Q: The target is a nucleotidyltransferase with this sequence: MADIERVYRQIAQIAEKEGAQRVILFGSRARGTNLPKSDIDIAVEGCPHPEAFEDAVQNDLWSLLMVDVVNLDETVSPALRAEIERDGRVLYEKAR

The starting binder is an antibody Fv: VH: QVQLQQSGPELEKPGASVKISCKASGYTFTDYYMNWVKQSHGKSLEWIGLIDPDNGRKSYNQKFRGKATLTVDKSSSTAYMDLLSLTSEDSAVYFCARASYDDQKHFYWGSGTPVTVSS VL: DIELTQSPAIMSASPGEKVTMTCSASSSLFYLHWYQQKSGTSPKRWIYDTSKLISGVPGRFSGSGSGNSYSLTISSVEAEDDATYYCQQNNFRPLTFGSGTKVEIK

In silico complex, binder last:
Amino acid sequence: MADIERVYRQIAQIAEKEGAQRVILFGSRARGTNLPKSDIDIAVEGCPHPEAFEDAVQNDLWSLLMVDVVNLDETVSPALRAEIERDGRVLYEKAR
Amino acid sequence: QVQLQQSGPELEKPGASVKISCKASGYTFTDYYMNWVKQSHGKSLEWIGLIDPDNGRKSYNQKFRGKATLTVDKSSSTAYMDLLSLTSEDSAVYFCARASYDDQKHFYWGSGTPVTVSS
Amino acid sequence: DIELTQSPAIMSASPGEKVTMTCSASSSLFYLHWYQQKSGTSPKRWIYDTSKLISGVPGRFSGSGSGNSYSLTISSVEAEDDATYYCQQNNFRPLTFGSGTKVEIK
């Protein structure tokens, strides 16, 4: 398992713990055009406490990469929403 | 071959500071995180923190915030750890350790630096 | 912090005996690593990703487990296995280690 895939699994565990409905990877990593040190861009949906989720992914992962979190429950530009829909890879989706 | 050569043993008095070095060779220094680990006599291993030598980003175990400071010198491929305000509880062997870039298979340890704080 | 509890702290075995040690995690993990440390030396990664042996580790070693419970087994101990074995997790920061199981070969 590649090191970045372990980080994605850790993000999914945080999402489950924080009660999020869905977490989507987007940006260069989702497209496969990233550099090794590129940021991790994720979108979160249905998270009861999005600040707690963001704090956890910034501080608890086994990685020093920057994590940029977009909260889909807030206003998100149409262009950004289209990018997430076009390129997105689901990292976590709550069962049922 | 990967080598992590650490500075020699330190003997210090309470209240002093010490700087431990870890010189890396046999790989591209900036491609891998450098970890620091404390091993007290009769106790298990404690993770102190890690640093990305490429950009200086770092993370500390909360237990060691204010005690340890991690830095790097890219030009000499050397990682450093400063220990501040030494007490007898800081007496231990300190290791640097490099994690594998591409998997969890390889984790290379330095030779260890004993630090003794006389009371 | 994820606490790793190893058992037993110390065990004795004669050459040829089977030994098993355990590591319990305070939170569920996806994978766990094991280190071997001989007196006066640096630790060496011995088993990674729960059950995978580092190259050069004898086949008598095995690892197993999931979630909160993991084990290391030596099917038939040899004198060179005299060491302390530590479990370790890096699923989340801070990285944590178990307190170790010291194996003494008679």

Where do they meet?

A: The site combines a target helix, carrying Arg6, Gln10 and Gln13, with a loop running from Asp60 to Met66. The light chain covers the helix, both chains surround Trp62, and the heavy chain reaches Leu64 and, on another loop, Lys37.

Binder residues take H: or L: for heavy or light chain and are numbered sequentially along each; target residues have no prefix. Every structure and outcome here comes from computational prediction rather than measurement.

Q: The opening round changes L:arginine 93 to lysine. Does the variant gain or lose affinity compared with the start?

A: It gains predicted affinity and becomes the incumbent, the design that the next replacement builds on. In CDR-L3, arginine hydrogen-bonds to the backbone of Gln58, Asn59 and Leu61. Lysine trades these bonds for one to the Ser63 backbone, while keeping the main-chain bond with Asp60 and the packing against Leu61 and Trp62. Elsewhere, the H:Asp103 backbone gains a bond to Asp3. The smaller cationic tip may suit this loop better.

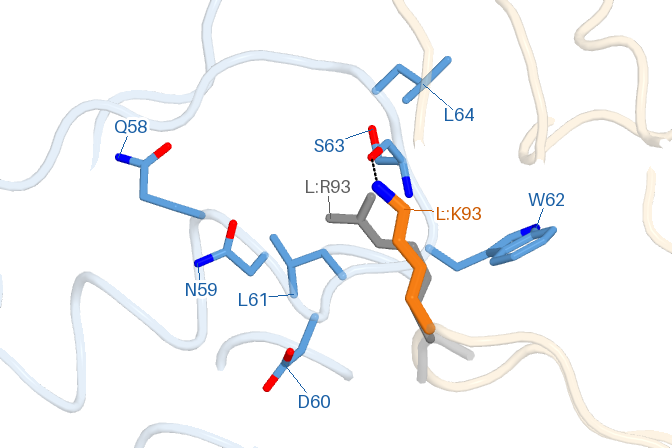
L:arginine 93 to lysine is shown beside Gln58 through Leu64, with the old side chain gray, the new one orange and target residues blue. Throughout, dashed lines are the polar contacts of just the one model drawn; a bond that most other predictions lack is treated as absent in the text.

Q: I'm deciding whether to order L:tyrosine 31 to threonine. Does it bind better or worse than the incumbent?

A: Far worse; predicted binding drops sharply. This CDR-L1 tyrosine lies against Arg6 and hydrogen-bonds to Gln10. Threonine is probably too short to do either, though the variant cannot be placed reliably enough to tell.

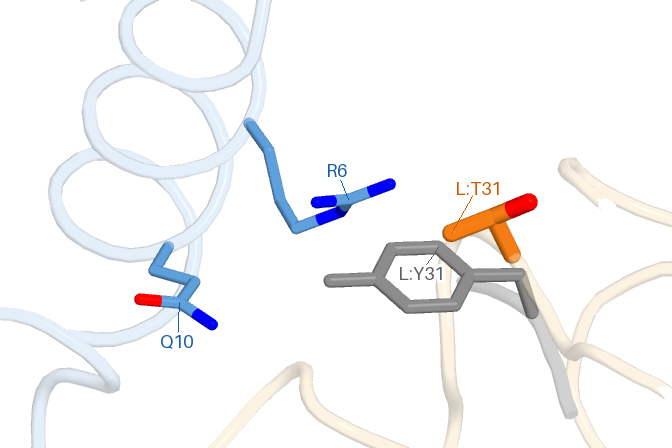
L:tyrosine 31 to threonine is shown with Arg6 and Gln10.

Q: After H:serine 59 to threonine, how well does the binder bind?

A: Much less well, according to the prediction. Serine in CDR-H2 only grazes Leu64, whereas threonine packs against it. However, H:Tyr33 loses its contact with Ser63, and L:Lys93 its bond to that residue's backbone. The added methyl group may nudge the target loop out of position.

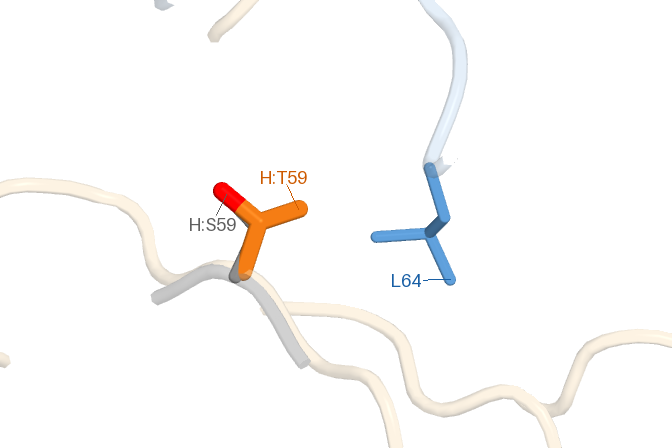
H:serine 59 to threonine is shown with Leu64.

Q: Does changing L:asparagine 90 to tryptophan gain or lose affinity?

A: It loses a great deal of predicted affinity. The CDR-L3 asparagine rests against Trp62. No dependable structure emerges for the variant, so its contacts are unknown, but a second bulky ring could well crowd the space that Trp62 occupies.

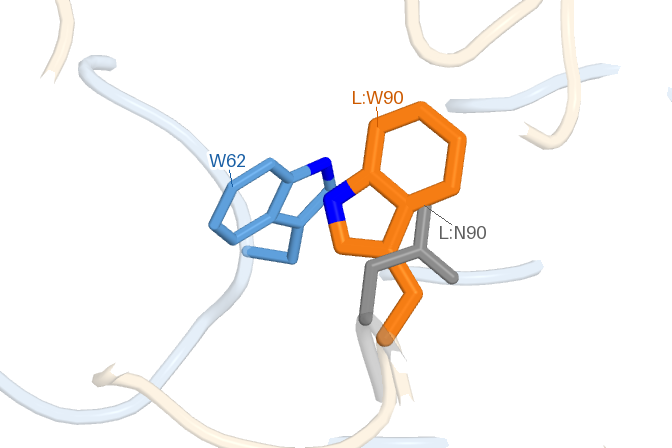
L:asparagine 90 to tryptophan is overlaid on the incumbent's pose beside Trp62.

Q: Would H:leucine 50 to isoleucine give me a better or worse binder?

A: Better; modelled binding improves, and this replacement joins L:Lys93 in the incumbent. Both isomers pack from CDR-H2 against Trp62 and Leu64. Meanwhile, H:Tyr33 and H:Arg57 lose their bonds to the Leu64 backbone, and H:Tyr33 leaves Ser63. Branching nearer the main chain may fit this hydrophobic patch better, but the contacts do not explain the gain.

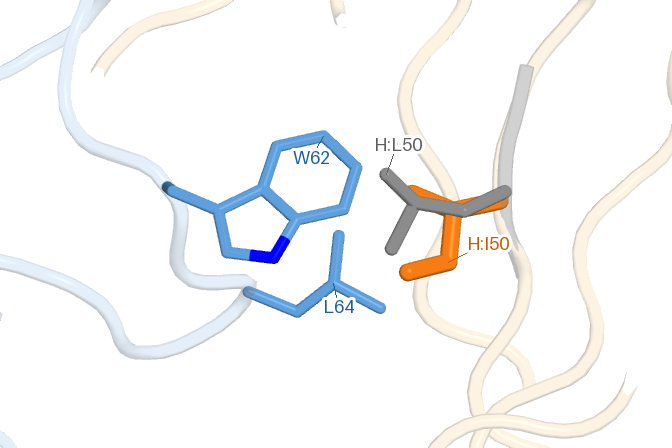
H:leucine 50 to isoleucine is shown with Trp62 and Leu64.

Q: How well does it bind after H:asparagine 55 to tyrosine?

A: Less well than before, by prediction. The CDR-H2 asparagine hardly reaches Lys37. Tyrosine lies against that lysine, and H:Arg57 regains its bond to the Leu64 backbone, so the added contacts leave the decline unexplained.

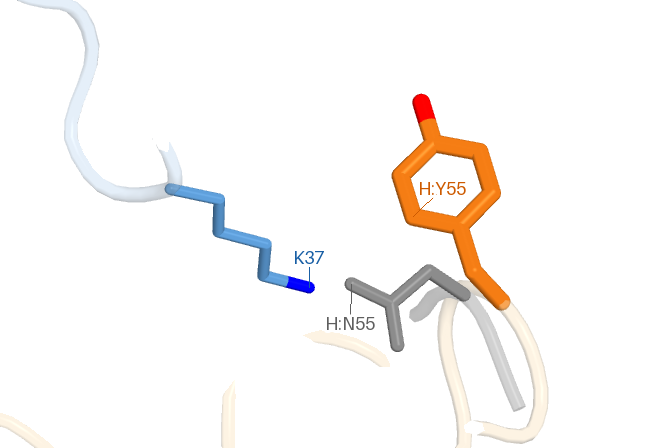
H:asparagine 55 to tyrosine is shown with Lys37.

Q: With H:asparagine 55 to phenylalanine, is affinity gained or lost against the incumbent?

A: Predicted affinity is lost. Like tyrosine, phenylalanine turns a glancing contact with Lys37 into packing, and the H:Arg57 bond returns. Since both rings fare worse, the hydroxyl is unlikely to be the cause. A small polar residue may be more comfortable beside this charged part of the target.

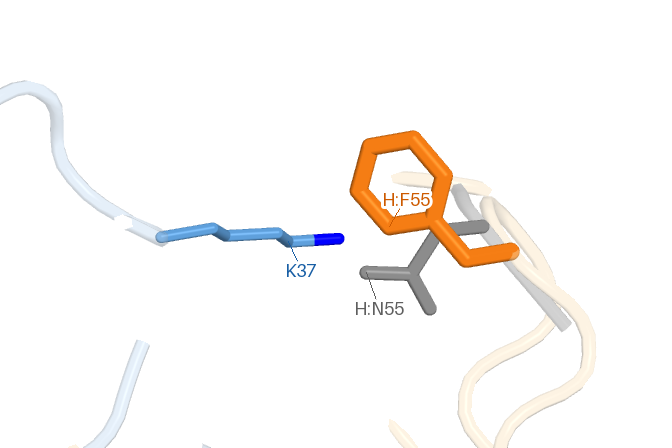
H:asparagine 55 to phenylalanine is shown with Lys37.

Q: Suppose I order H:threonine 30 to isoleucine. Is binding better or worse?

A: Neither; it is predicted to be about the same, and the incumbent stays. Either residue at this CDR-H1 position only brushes Lys37, probably leaving little for a more hydrophobic side chain to bury. H:Arg57 picks up contacts with Met66 and the Leu64 backbone, without evident benefit.

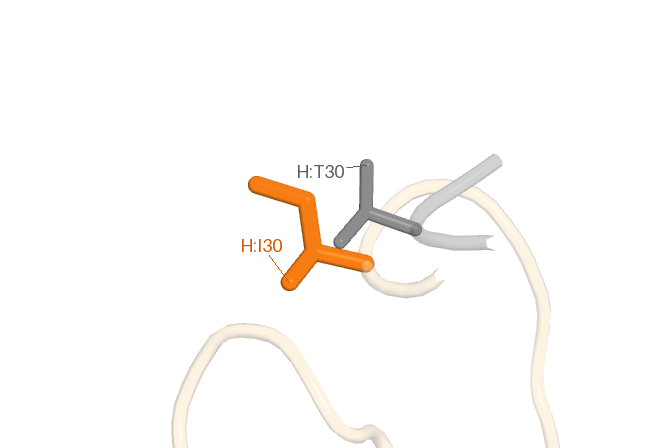
H:threonine 30 to isoleucine is shown with no target residue near enough to draw.

Q: After H:alanine 99 to glutamate, how well does it bind?

A: It is expected to bind better, and this becomes the incumbent. Alanine in CDR-H3 makes no consistent contact with the target. Glutamate both packs against Trp62 and hydrogen-bonds to it, while H:Arg57 settles against Met66. A carboxylate can accept a bond from the indole NH, so the gain plausibly comes from giving a surrounded ring a polar partner.

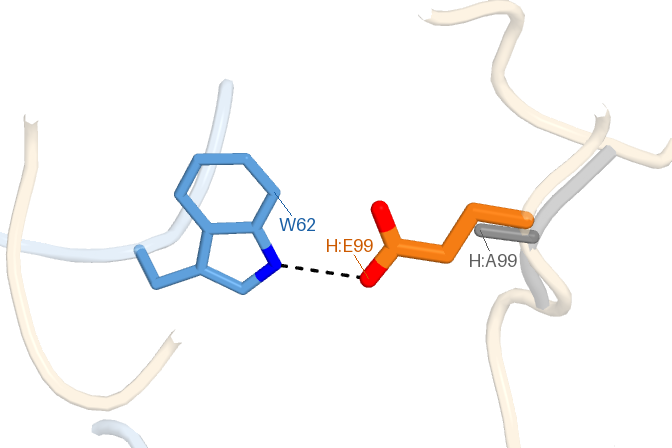
H:alanine 99 to glutamate is shown with Trp62.

Q: This round changes L:leucine 95 to tyrosine. Does affinity rise or fall?

A: Computed affinity falls steeply. Both residues contact Trp62 from CDR-L3, but with tyrosine, Trp62 loses its packing against H:Trp47 and H:Ile50 and its bond to H:Glu99. It meets H:Tyr33 and H:Tyr101 instead, and H:Tyr33 bonds to the Leu64 backbone. The larger side chain seems to push Trp62 out of its pocket, and the new contacts do not compensate.

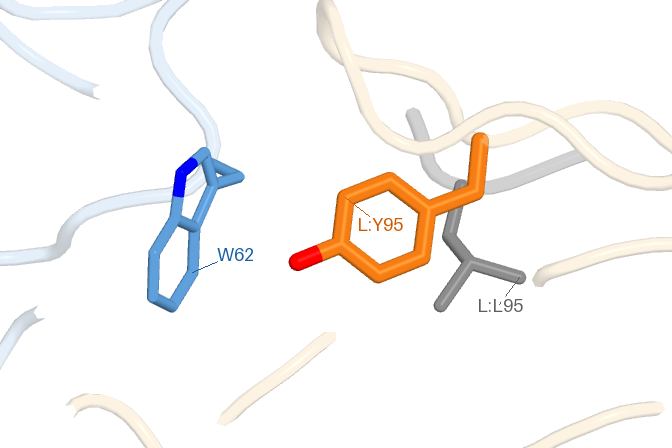
L:leucine 95 to tyrosine is shown with Trp62.

Q: I'm considering H:aspartate 102 to phenylalanine. Is it better or worse than the incumbent?

A: Neither; predicted binding is about level, so aspartate stays. It skims Asp3 from CDR-H3, and phenylalanine only skims Met1 and Asp3, although H:Tyr101 gains a bond to the Pro36 backbone. The position appears too peripheral for a ring to find useful packing.

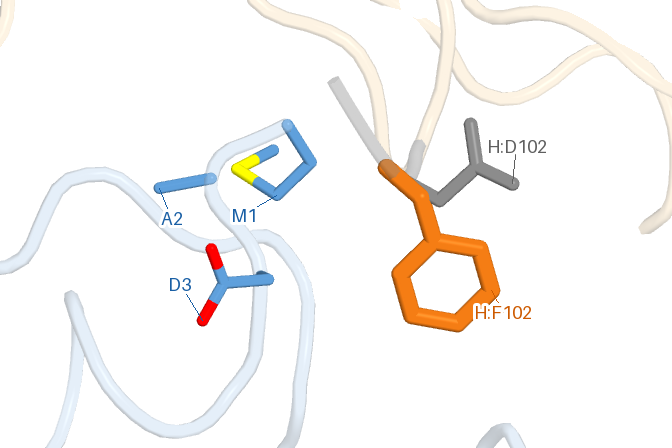
H:aspartate 102 to phenylalanine is shown with Met1, Ala2 and Asp3.

Q: How does binding look after L:phenylalanine 30 to tyrosine?

A: Weaker than before, in the prediction. Phenylalanine in CDR-L1 lies along the helix against Arg9, Gln10 and Gln13. Tyrosine keeps Arg9 and Gln13 but loses Gln10, perhaps because the ring shifts to accommodate its hydroxyl.

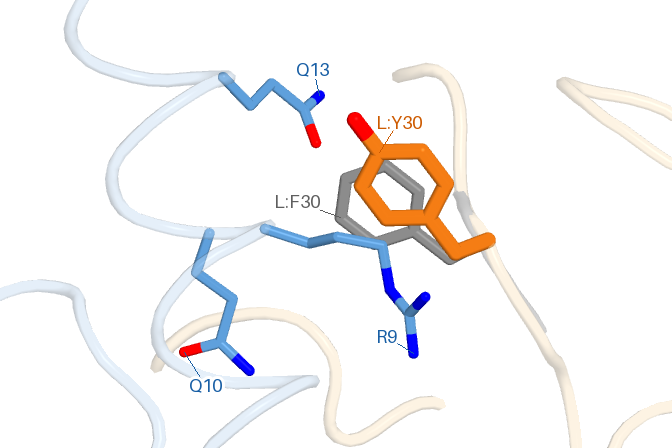
L:phenylalanine 30 to tyrosine is shown with Arg9, Gln10 and Gln13.

Q: Does L:serine 28 to glycine gain or lose affinity?

A: Neither; modelled affinity is conserved, and the incumbent stands. This CDR-L1 residue bonds to Gln13 through its backbone, as glycine also does, which suggests that the side chain contributes little.

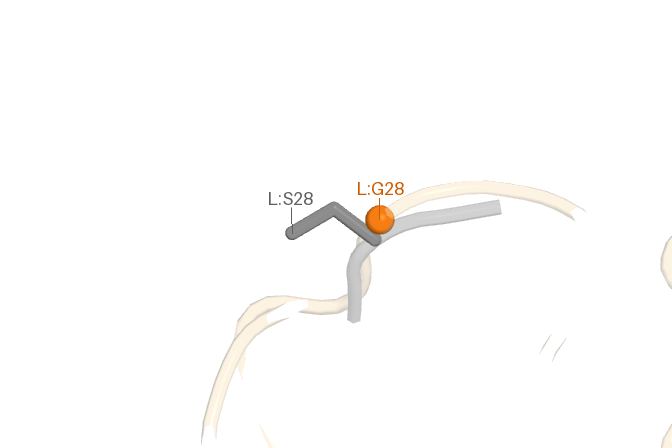
L:serine 28 to glycine is shown in close-up.

Q: If I order L:tyrosine 31 to arginine, should I expect better or worse binding?

A: Far worse, the prediction says. Arginine keeps tyrosine's contact with Arg6 and adds a salt bridge to Asp3, but it brings positive charges close together. L:Phe30 now touches Arg6, while the contacts of H:Gln104 with Arg6, H:Arg57 with Met66 and L:Ser28 with Gln13 disappear. Repulsion may unsettle the interface. Together with the threonine result, this suggests that Arg6 favors a broad, neutral ring here.

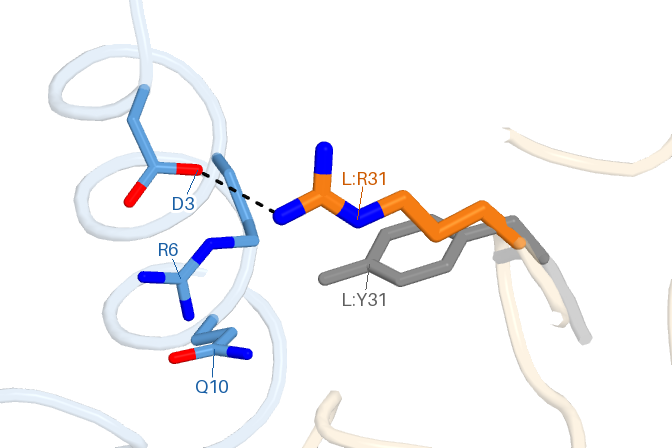
L:tyrosine 31 to arginine is shown with Asp3, Arg6 and Gln10.

Q: After H:aspartate 102 to asparagine, how well does it bind?

A: About as well as before, by prediction, so the replacement is not kept. Both residues lie at the fringe of Asp3, and H:Glu99 gains packing and a hydrogen bond with Met1. As with phenylalanine, removing the charge changes little, implying that any repulsion from Asp3 is minor.

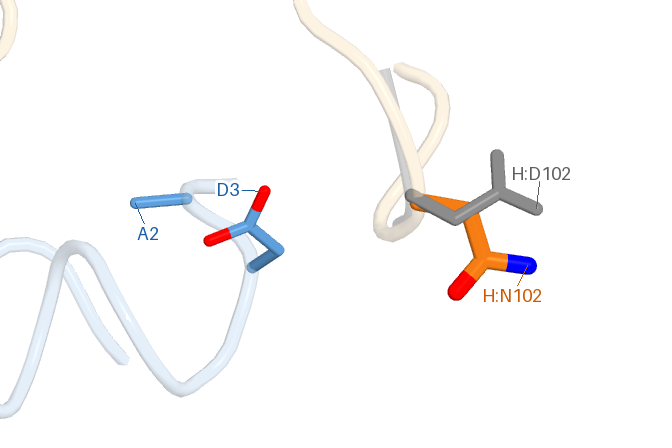
H:aspartate 102 to asparagine is shown with Ala2 and Asp3.

Q: Which design comes out best overall?

A: The incumbent from the ninth round: VH: QVQLQQSGPELEKPGASVKISCKASGYTFTDYYMNWVKQSHGKSLEWIGIIDPDNGRKSYNQKFRGKATLTVDKSSSTAYMDLLSLTSEDSAVYFCARESYDDQKHFYWGSGTPVTVSS VL: DIELTQSPAIMSASPGEKVTMTCSASSSLFYLHWYQQKSGTSPKRWIYDTSKLISGVPGRFSGSGSGNSYSLTISSVEAEDDATYYCQQNNFKPLTFGSGTKVEIK

It carries L:arginine 93 to lysine, H:leucine 50 to isoleucine and H:alanine 99 to glutamate. It is predicted to bind far better than the start, and its interface is modelled with confidence.

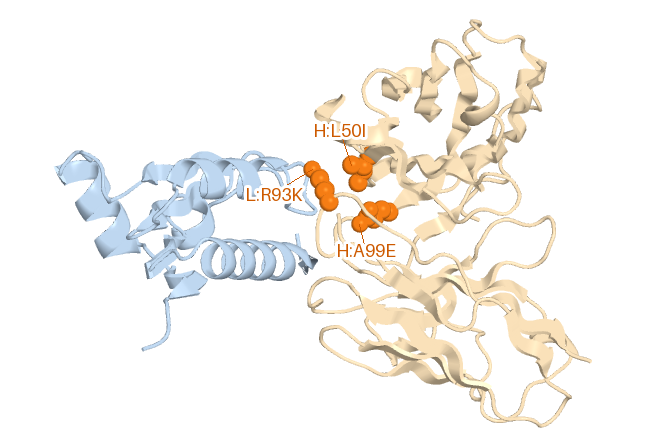
The whole final complex shows the target in pale blue and the binder in pale orange, with side chains that differ from the start as orange spheres.

Q: What does this target want from a binder?

A: The predictions favor a close-fitting pocket for Trp62, lined by H:Trp47, aliphatic H:Ile50 and L:Leu95, and compact L:Asn90, with H:Glu99 as a hydrogen-bond acceptor and L:Lys93 engaging the loop's backbone. Along the helix, they favor neutral aromatic rings at L:Phe30 and L:Tyr31. L:Phe92 also packs there, and salt bridges join L:Asp49 to Arg6 and both H:Asp52 and H:Asp54 to Lys37, though no round tests these.

The replacements at H:Thr30, H:Asp102 and L:Ser28 make little difference. The predictions argue against large rings at L:Asn90, L:Leu95 or H:Asn55, extra bulk at H:Ser59, a hydroxyl on L:Phe30, and a short or positively charged side chain in place of L:Tyr31.